# Nanobody substitutions against a family 104 glycoside hydrolase

A tryptophan in a loop of the target marked the site where the nanobody's CDR3 lay, amid other loops and short stretches of helix. The target was a glycoside hydrolase family 104 protein from Synechococcaceae, possibly a single domain of it. All structures and binding effects here were computed, and none was measured.

Target sequence: MSSAAANSTATYAITPQRRALLNTIRYAEGTWKQGPAGYRTLYGGGRFESLERHPEIVVVKRYTSAAAGAYQFLPTTWSEAASKLQLASFDPDNQDQAALYLVDRRGMLEHIDDQGLTREAMAVLAREWASFPTLAGRSAYGQPVKQADELQRFYSSNLKALADQA

Starting nanobody, 119 residues: QVQLVESGGGLVQAGGSLRLSCAASGITFGLDMMGWYRQAPGKERELVAGILAIGGFTYYADSVKGRFTISRDNAKNTVYLQMNSLKPEDTAVYYCAASPSGASVHQYWGQGTQVTVSS

Folding the sequences together gives this model.
Amino acid sequence: MSSAAANSTATYAITPQRRALLNTIRYAEGTWKQGPAGYRTLYGGGRFESLERHPEIVVVKRYTSAAAGAYQFLPTTWSEAASKLQLASFDPDNQDQAALYLVDRRGMLEHIDDQGLTREAMAVLAREWASFPTLAGRSAYGQPVKQADELQRFYSSNLKALADQA
Amino acid sequence: QVQLVESGGGLVQAGGSLRLSCAASGITFGLDMMGWYRQAPGKERELVAGILAIGGFTYYADSVKGRFTISRDNAKNTVYLQMNSLKPEDTAVYYCAASPSGASVHQYWGQGTQVTVSS
Repeated sequence: MSSAAANSTATYAITPQRRALLNTIRYAEGTWKQGPAGYRTLYGGGRFESLERHPEIVVVKRYTSAAAGAYQFLPTTWSEAASKLQLASFDPDNQDQAALYLVDRRGMLEHIDDQGLTREAMAVLAREWASFPTLAGRSAYGQPVKQADELQRFYSSNLKALADQA
Repeated sequence: QVQLVESGGGLVQAGGSLRLSCAASGITFGLDMMGWYRQAPGKERELVAGILAIGGFTYYADSVKGRFTISRDNAKNTVYLQMNSLKPEDTAVYYCAASPSGASVHQYWGQGTQVTVSS
């Protein structure tokens, strides 16, 4: 219908710190290396085509999930973010906004803006993304401490590259 | 912390019915996927039925289609499995599973309830 309705104003500015955070979440969730195709990734590695809405495709493997997109949103998670932010589609800019909303609802957005992706921030965000480690250095299912250092190195390297481009 | 409590298991004759319930507590941002898995002696755990909080999606294993019905009450954070026309091969421990609202696969499990179907 109207193209003006699709041009919502972004709620969150995409600063270098926030872009590095978003890229690190994608790295942790396994959607980074595909570049733009990562925004069309289903749980289990398959692809969907339409970005008009969350695909709501359930994939049954060892686990069962309808996670989709660059940040592997579950349908209810996406629905809440889209409602709060008035997102009209599942396109990449909106997925980025929804991911920042999830960080914000956990109270970590200002913390990360100020201090980066600390171990404390990852532990809180582990409630949104199970690929992040807890303070014990593992997820609820025993992820190793090495994973925390790897994510912090990725974040720092990515932030440096982004800041050099600005 | 999230806790899942199953009920409704037991011993039943072939052809009979049982209704399993699973209530979730300790939920902060709601639940997304809920479902039932089962594990028979000597076999791997398998997904029996699943249901999303929104969108109306349900899933059933081929072996139970037409006999089992999953439903949920989102206000109570409770999922149900109506099991009709039970067969001895349905004998298993049935586990409730629930995924809290979040961005990736993350499941909590109940301790299981025994269903035994006698011939």

Residues were numbered sequentially along each chain, not by an antibody convention. A script chose the substitutions, and each variant was built on and compared with the incumbent, the best design at that point.

## Y108R

Y108R was predicted to improve binding and became the incumbent. In CDR3, Tyr108 had only grazed target Tyr141, whereas Arg108 packed against it. Arginine's long chain and flat, charged tip suit an aromatic ring, which may explain the gain.

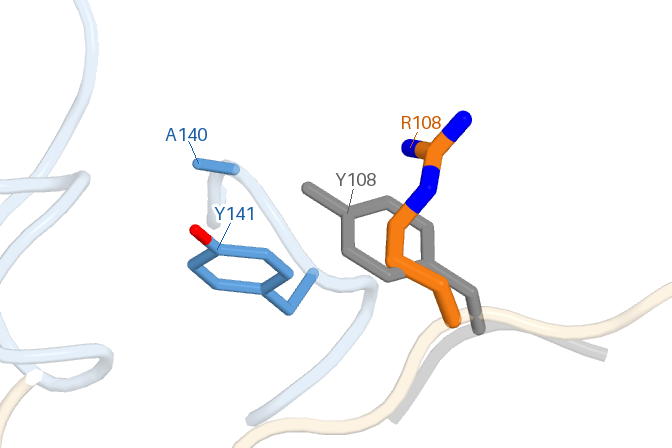
Y108R near target Ala140 and Tyr141, with the old side chain gray, the new one orange and target residues blue. These views use one predicted model apiece and draw its polar contacts as dashes; the text goes by what most predictions agree on, which may be fewer bonds.

## Q107R

Q107R was computed to be strongly unfavorable and was dropped. CDR3 Gln107 had lightly touched target Tyr63, Thr64, Tyr141 and Gln143. The arginine variant could not be placed reliably on the target, so no contact could be blamed.

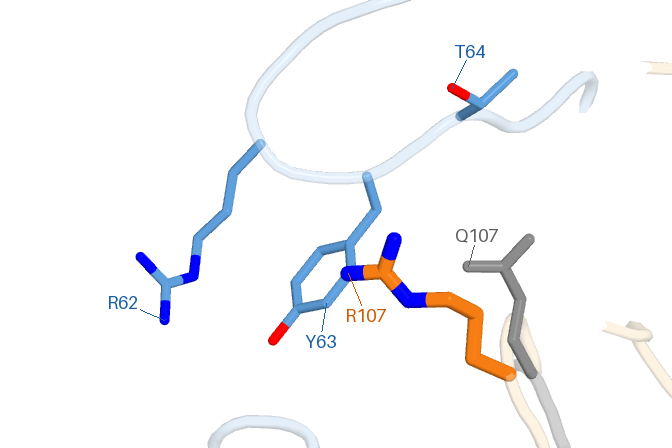
Q107R with target Arg62, Tyr63 and Thr64.

## P100Y

P100Y was far inferior by the score and was discarded. CDR3 Pro100 had packed against target Tyr141, but with tyrosine the binding mode became uncertain. Proline restricts the backbone, so its removal may have loosened the loop.

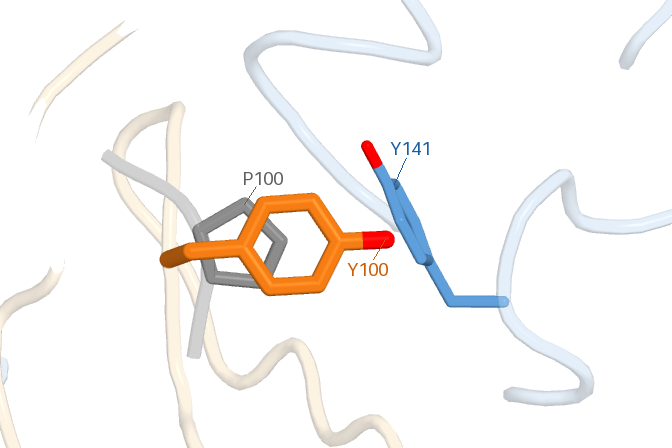
P100Y beside target Tyr141.

## H106K

H106K was predicted to stabilize the complex and was carried forward with Y108R. CDR3 His106 had packed on target Tyr141 and hydrogen-bonded through its backbone to Gln143. Lys106 merely brushed both, so the contacts did not explain the gain.

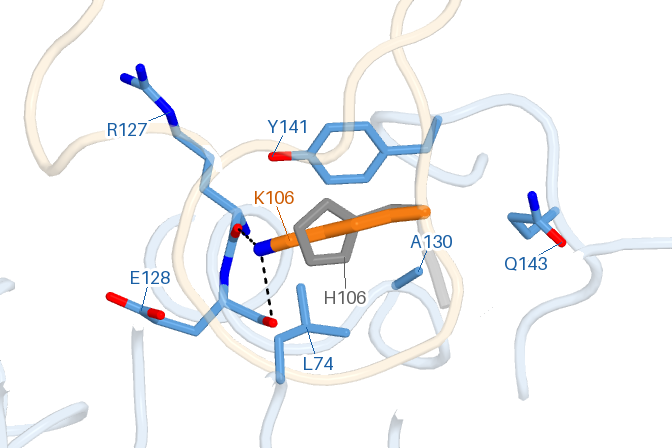
H106K among target Leu74, Arg127, Glu128, Ala130, Tyr141 and Gln143.

## Q107R with Lys106 present

On the new incumbent, Q107R was predicted to impair binding severely and was rejected. Gln107 had skimmed target Thr64, while Arg107 packed on Tyr63. Elsewhere, binder Pro100 left Tyr141, and binder Ser101 and Ser104 lost hydrogen bonds to target Arg105 and Glu29, respectively. Accommodating the longer, charged side chain may have displaced CDR3.

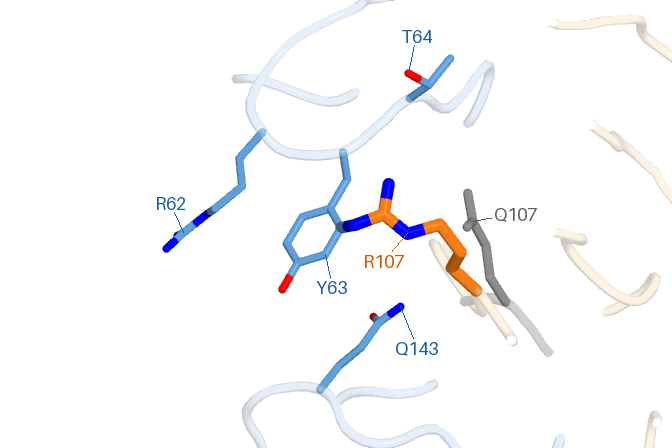
Q107R with target Arg62, Tyr63, Thr64 and Gln143.

## G102T

G102T was predicted to destabilize the complex greatly and was not kept. The backbone of CDR3 Gly102 had hydrogen-bonded to the backbone of target Leu74 and to Thr77. Threonine gave no dependable pose, perhaps because such a close approach left no room for a branched side chain.

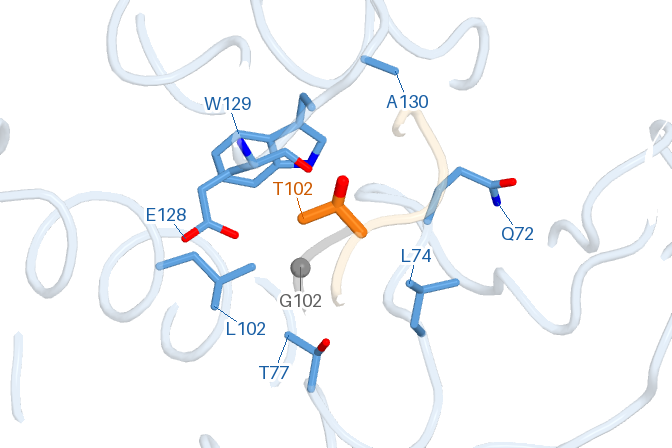
G102T, laid onto the earlier design's pose, with target Gln72, Leu74, Thr77, Leu102, Glu128, Trp129 and Ala130.

## F29D+Q107R

F29D+Q107R was far inferior by the score, and the incumbent stayed. CDR1 Phe29 had no persistent contact, whereas Asp29 formed salt bridges with target Arg106 and Arg127. Binder Arg107 hydrogen-bonded to the Thr64 backbone that belonged to the residue glutamine had only skimmed.

Despite further new hydrogen bonds, binder Pro100 again lost Tyr141 and Ser101 lost Arg105. Q107R alone had already cost heavily, so the effect of Asp29 remained unknown, beyond its failure to rescue the pair.

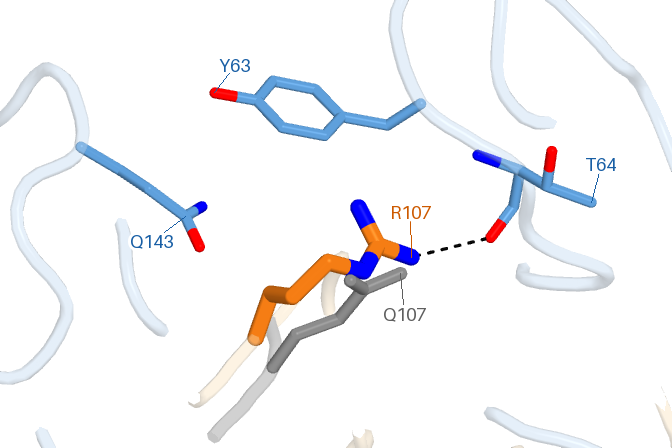
Q107R from the paired variant, with target Tyr63, Thr64 and Gln143.

## G102I

G102I was computed to be highly unfavorable and was set aside. Glycine's backbone bonds to target Leu74 and Thr77 again gave way to an uncertain pose. Polar and nonpolar branched residues had now fared alike, suggesting a limit on space or backbone shape.

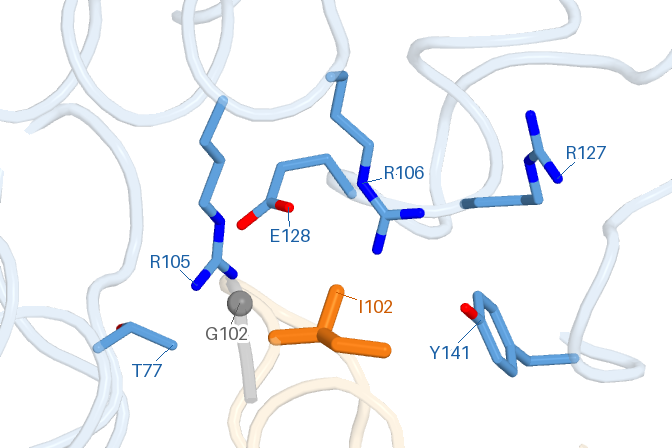
G102I with target Thr77, Arg105, Arg106, Arg127, Glu128 and Tyr141.

## M33E+G55S

M33E+G55S was predicted to improve binding greatly, and both substitutions joined the incumbent. Neither CDR1 Met33 nor CDR2 Gly55 had held a consistent contact in the preceding design. Glu33 packed on target Leu74 and Thr76 and hydrogen-bonded to the side chains and backbones of Thr76 and Thr77. Those threonines lie at the start of a helix, where exposed amides and hydroxyls suit a carboxylate. Ser55 added a hydrogen bond to Glu80 on the same helix.

Binder Leu52 also gained packing on Thr77 and Tyr59 on Glu56, while CDR3 lost some hydrogen bonds and gained another. Anchoring the helix plausibly drove the gain, but neither substitution was tested alone.

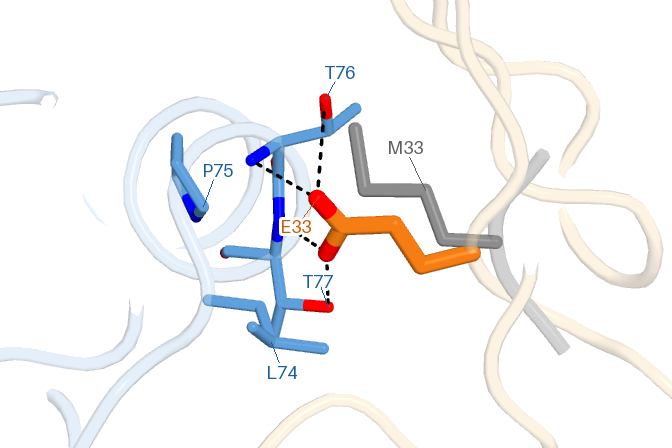
M33E, with the old binder laid onto the new pose, beside target Leu74, Pro75, Thr76 and Thr77.

## P100Y with Glu33 and Ser55 present

Here P100Y was predicted to destabilize the complex markedly and was dropped. Tyr100 packed on target Tyr141, as proline had, and added a backbone hydrogen bond to it. However, binder Glu33 lost its bonds to the Thr76 and Thr77 backbones, and Leu52 left Thr77. An altered CDR3 shape may have disturbed the hold on the helix.

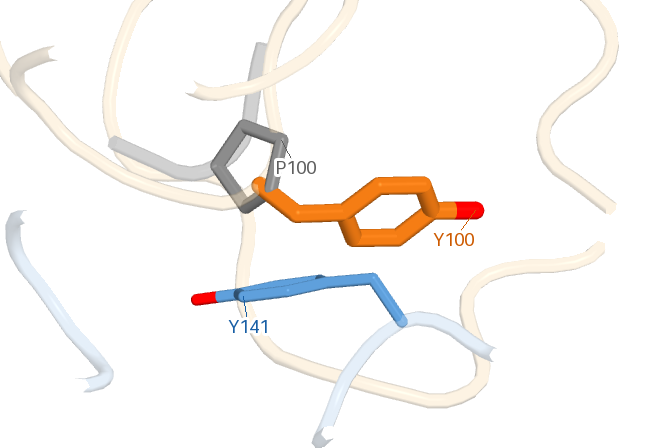
P100Y next to target Tyr141.

## F29V

F29V was computed to be very unfavorable and was rejected. In this incumbent, CDR1 Phe29 packed on target Tyr141, which the shorter valine did not reach. Binder Glu33 also lost bonds to Thr76 and the Thr77 backbone, and framework Tyr37 left Ala66. The ring may have helped to seat the whole binder.

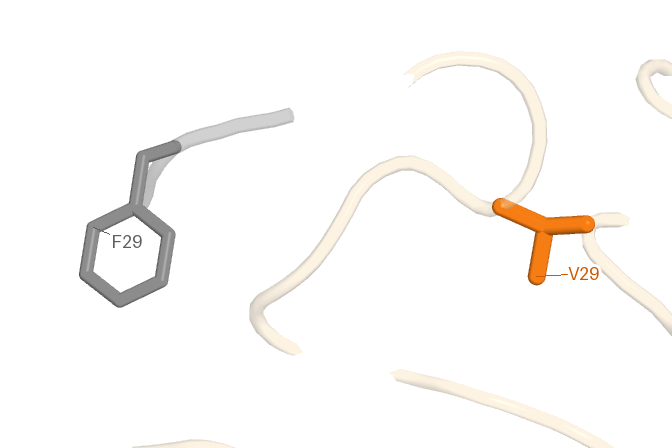
F29V, with the old binder laid onto the new pose and no target residue close enough to draw.

## F57I+S104P

F57I+S104P was predicted to impair binding sharply and was not adopted. CDR2 Phe57 had spanned target Thr76, Ser79, Glu80 and Ser83 along the helix, whereas isoleucine reached only Glu80. CDR3 Ser104 had packed on Trp129 and hydrogen-bonded to the backbones of Gln72 and Ala130. Proline, lacking both a hydroxyl and an amide hydrogen, packed on Leu74 instead. This variant alone could not separate the two losses.

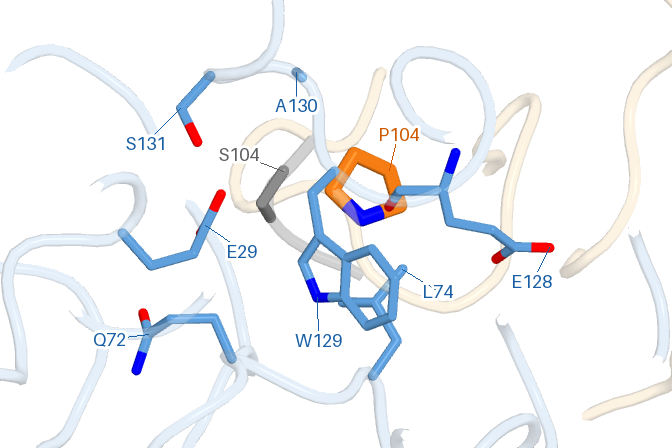
S104P from the paired variant, with target Glu29, Gln72, Leu74, Glu128, Trp129, Ala130 and Ser131.

## S104P

S104P alone was about level by the score, so serine stayed. Pro104 gave up serine's contacts and only brushed target Leu74, Glu128 and Gln143. New hydrogen bonds from binder Ser101 to the Arg127 backbone and from the Val105 backbone to Ser65 may have compensated. The previous variant's large loss therefore pointed to F57I, alone or in combination with proline.

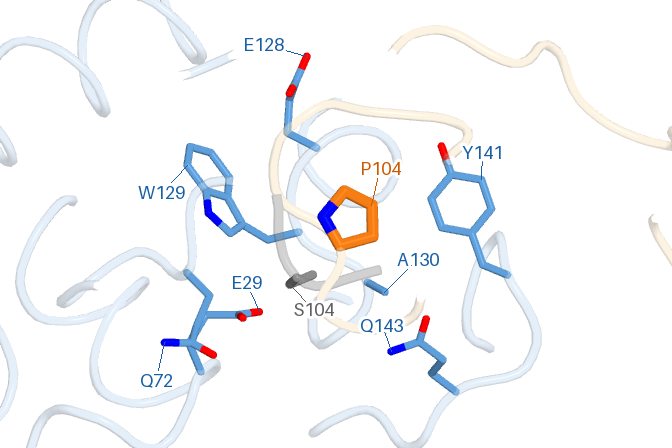
S104P with target Glu29, Gln72, Glu128, Trp129, Ala130, Tyr141 and Gln143.

## L52D

L52D was predicted to destabilize the complex and was discarded. CDR2 Leu52 had packed on target Thr76, Thr77 and Glu80. Asp52 formed a salt bridge with Arg105 but sat near the like-charged Glu80. Binder Asp32 gained salt bridges too, while Phe57 left Thr76 and Ser104 lost Trp129 and Ala130. Repulsion and lost packing apparently outweighed the new ion pairs.

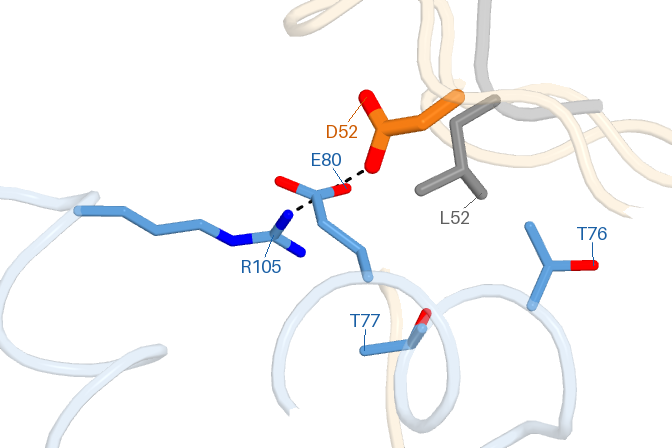
L52D with target Thr76, Thr77, Glu80 and Arg105.

## K106H

The reversion K106H was computed to be roughly neutral, and lysine was retained. Lys106 now packed on target Tyr63 and Gln143, with a backbone hydrogen bond to the latter. Histidine kept these contacts and added packing and a hydrogen bond with Tyr43. Lysine's earlier advantage thus seemed to depend on the surrounding design.

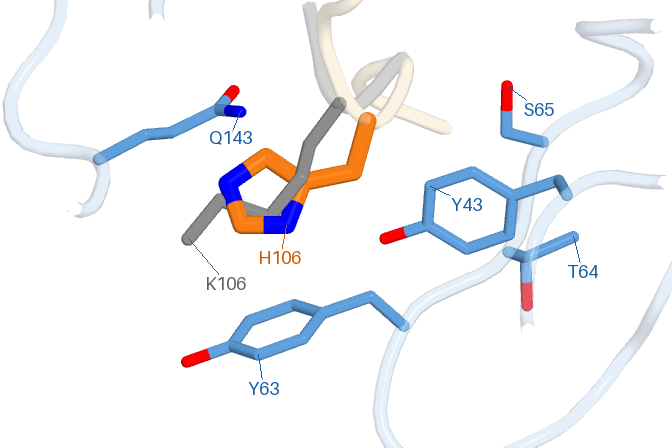
K106H with target Tyr43, Tyr63, Thr64, Ser65 and Gln143.

## S104D

S104D was predicted to leave binding essentially unchanged and was not kept. Aspartate traded serine's hold on target Gln72, Trp129 and Ala130 for glancing contacts, including Ser65, Leu74 and Glu128. As with proline, serine's bonds appeared dispensable.

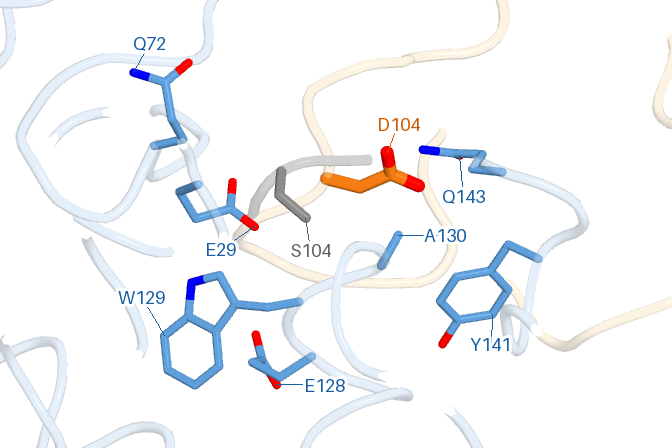
S104D with target Glu29, Gln72, Glu128, Trp129, Ala130, Tyr141 and Gln143.

## The resulting design

The best design overall carried M33E, G55S, H106K and Y108R. It was far superior to the start by the score, and its interface was predicted with confidence.

Final sequence: QVQLVESGGGLVQAGGSLRLSCAASGITFGLDEMGWYRQAPGKERELVAGILAISGFTYYADSVKGRFTISRDNAKNTVYLQMNSLKPEDTAVYYCAASPSGASVKQRWGQGTQVTVSS

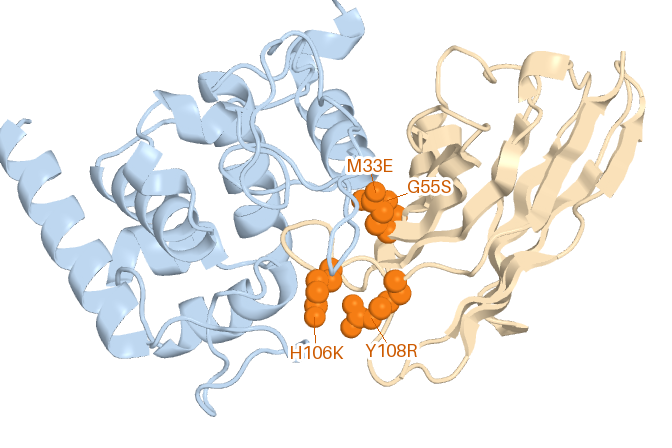
The whole final complex, with the target pale blue, the binder pale orange and side chains that differ from the start as orange spheres.

## What the predictions favored

The predictions favored a binder that covered the target helix from Thr76 to Ser83. Binder Glu33 supplied a carboxylate at its start and Ser55 a hydroxyl for Glu80, a benefit shown only for the pair. Nonpolar Leu52 and aromatic Phe57 provided the packing.

At target Tyr141, the models preferred binder Phe29 and Pro100, with Gly102 letting the CDR3 backbone meet target Leu74. Gln107 was preferred to arginine. Arg108 helped when introduced, although it held no steady contact in the final complex. Binder position 106 accepted lysine or histidine, and 104 accepted serine, proline or aspartate.

The computed results argued against branched residues at binder position 102, tyrosine at 100, arginine at 107, valine at 29, an acid at 52 and probably isoleucine at 57. New salt bridges or hydrogen bonds were a poor guide when established contacts were lost along with them.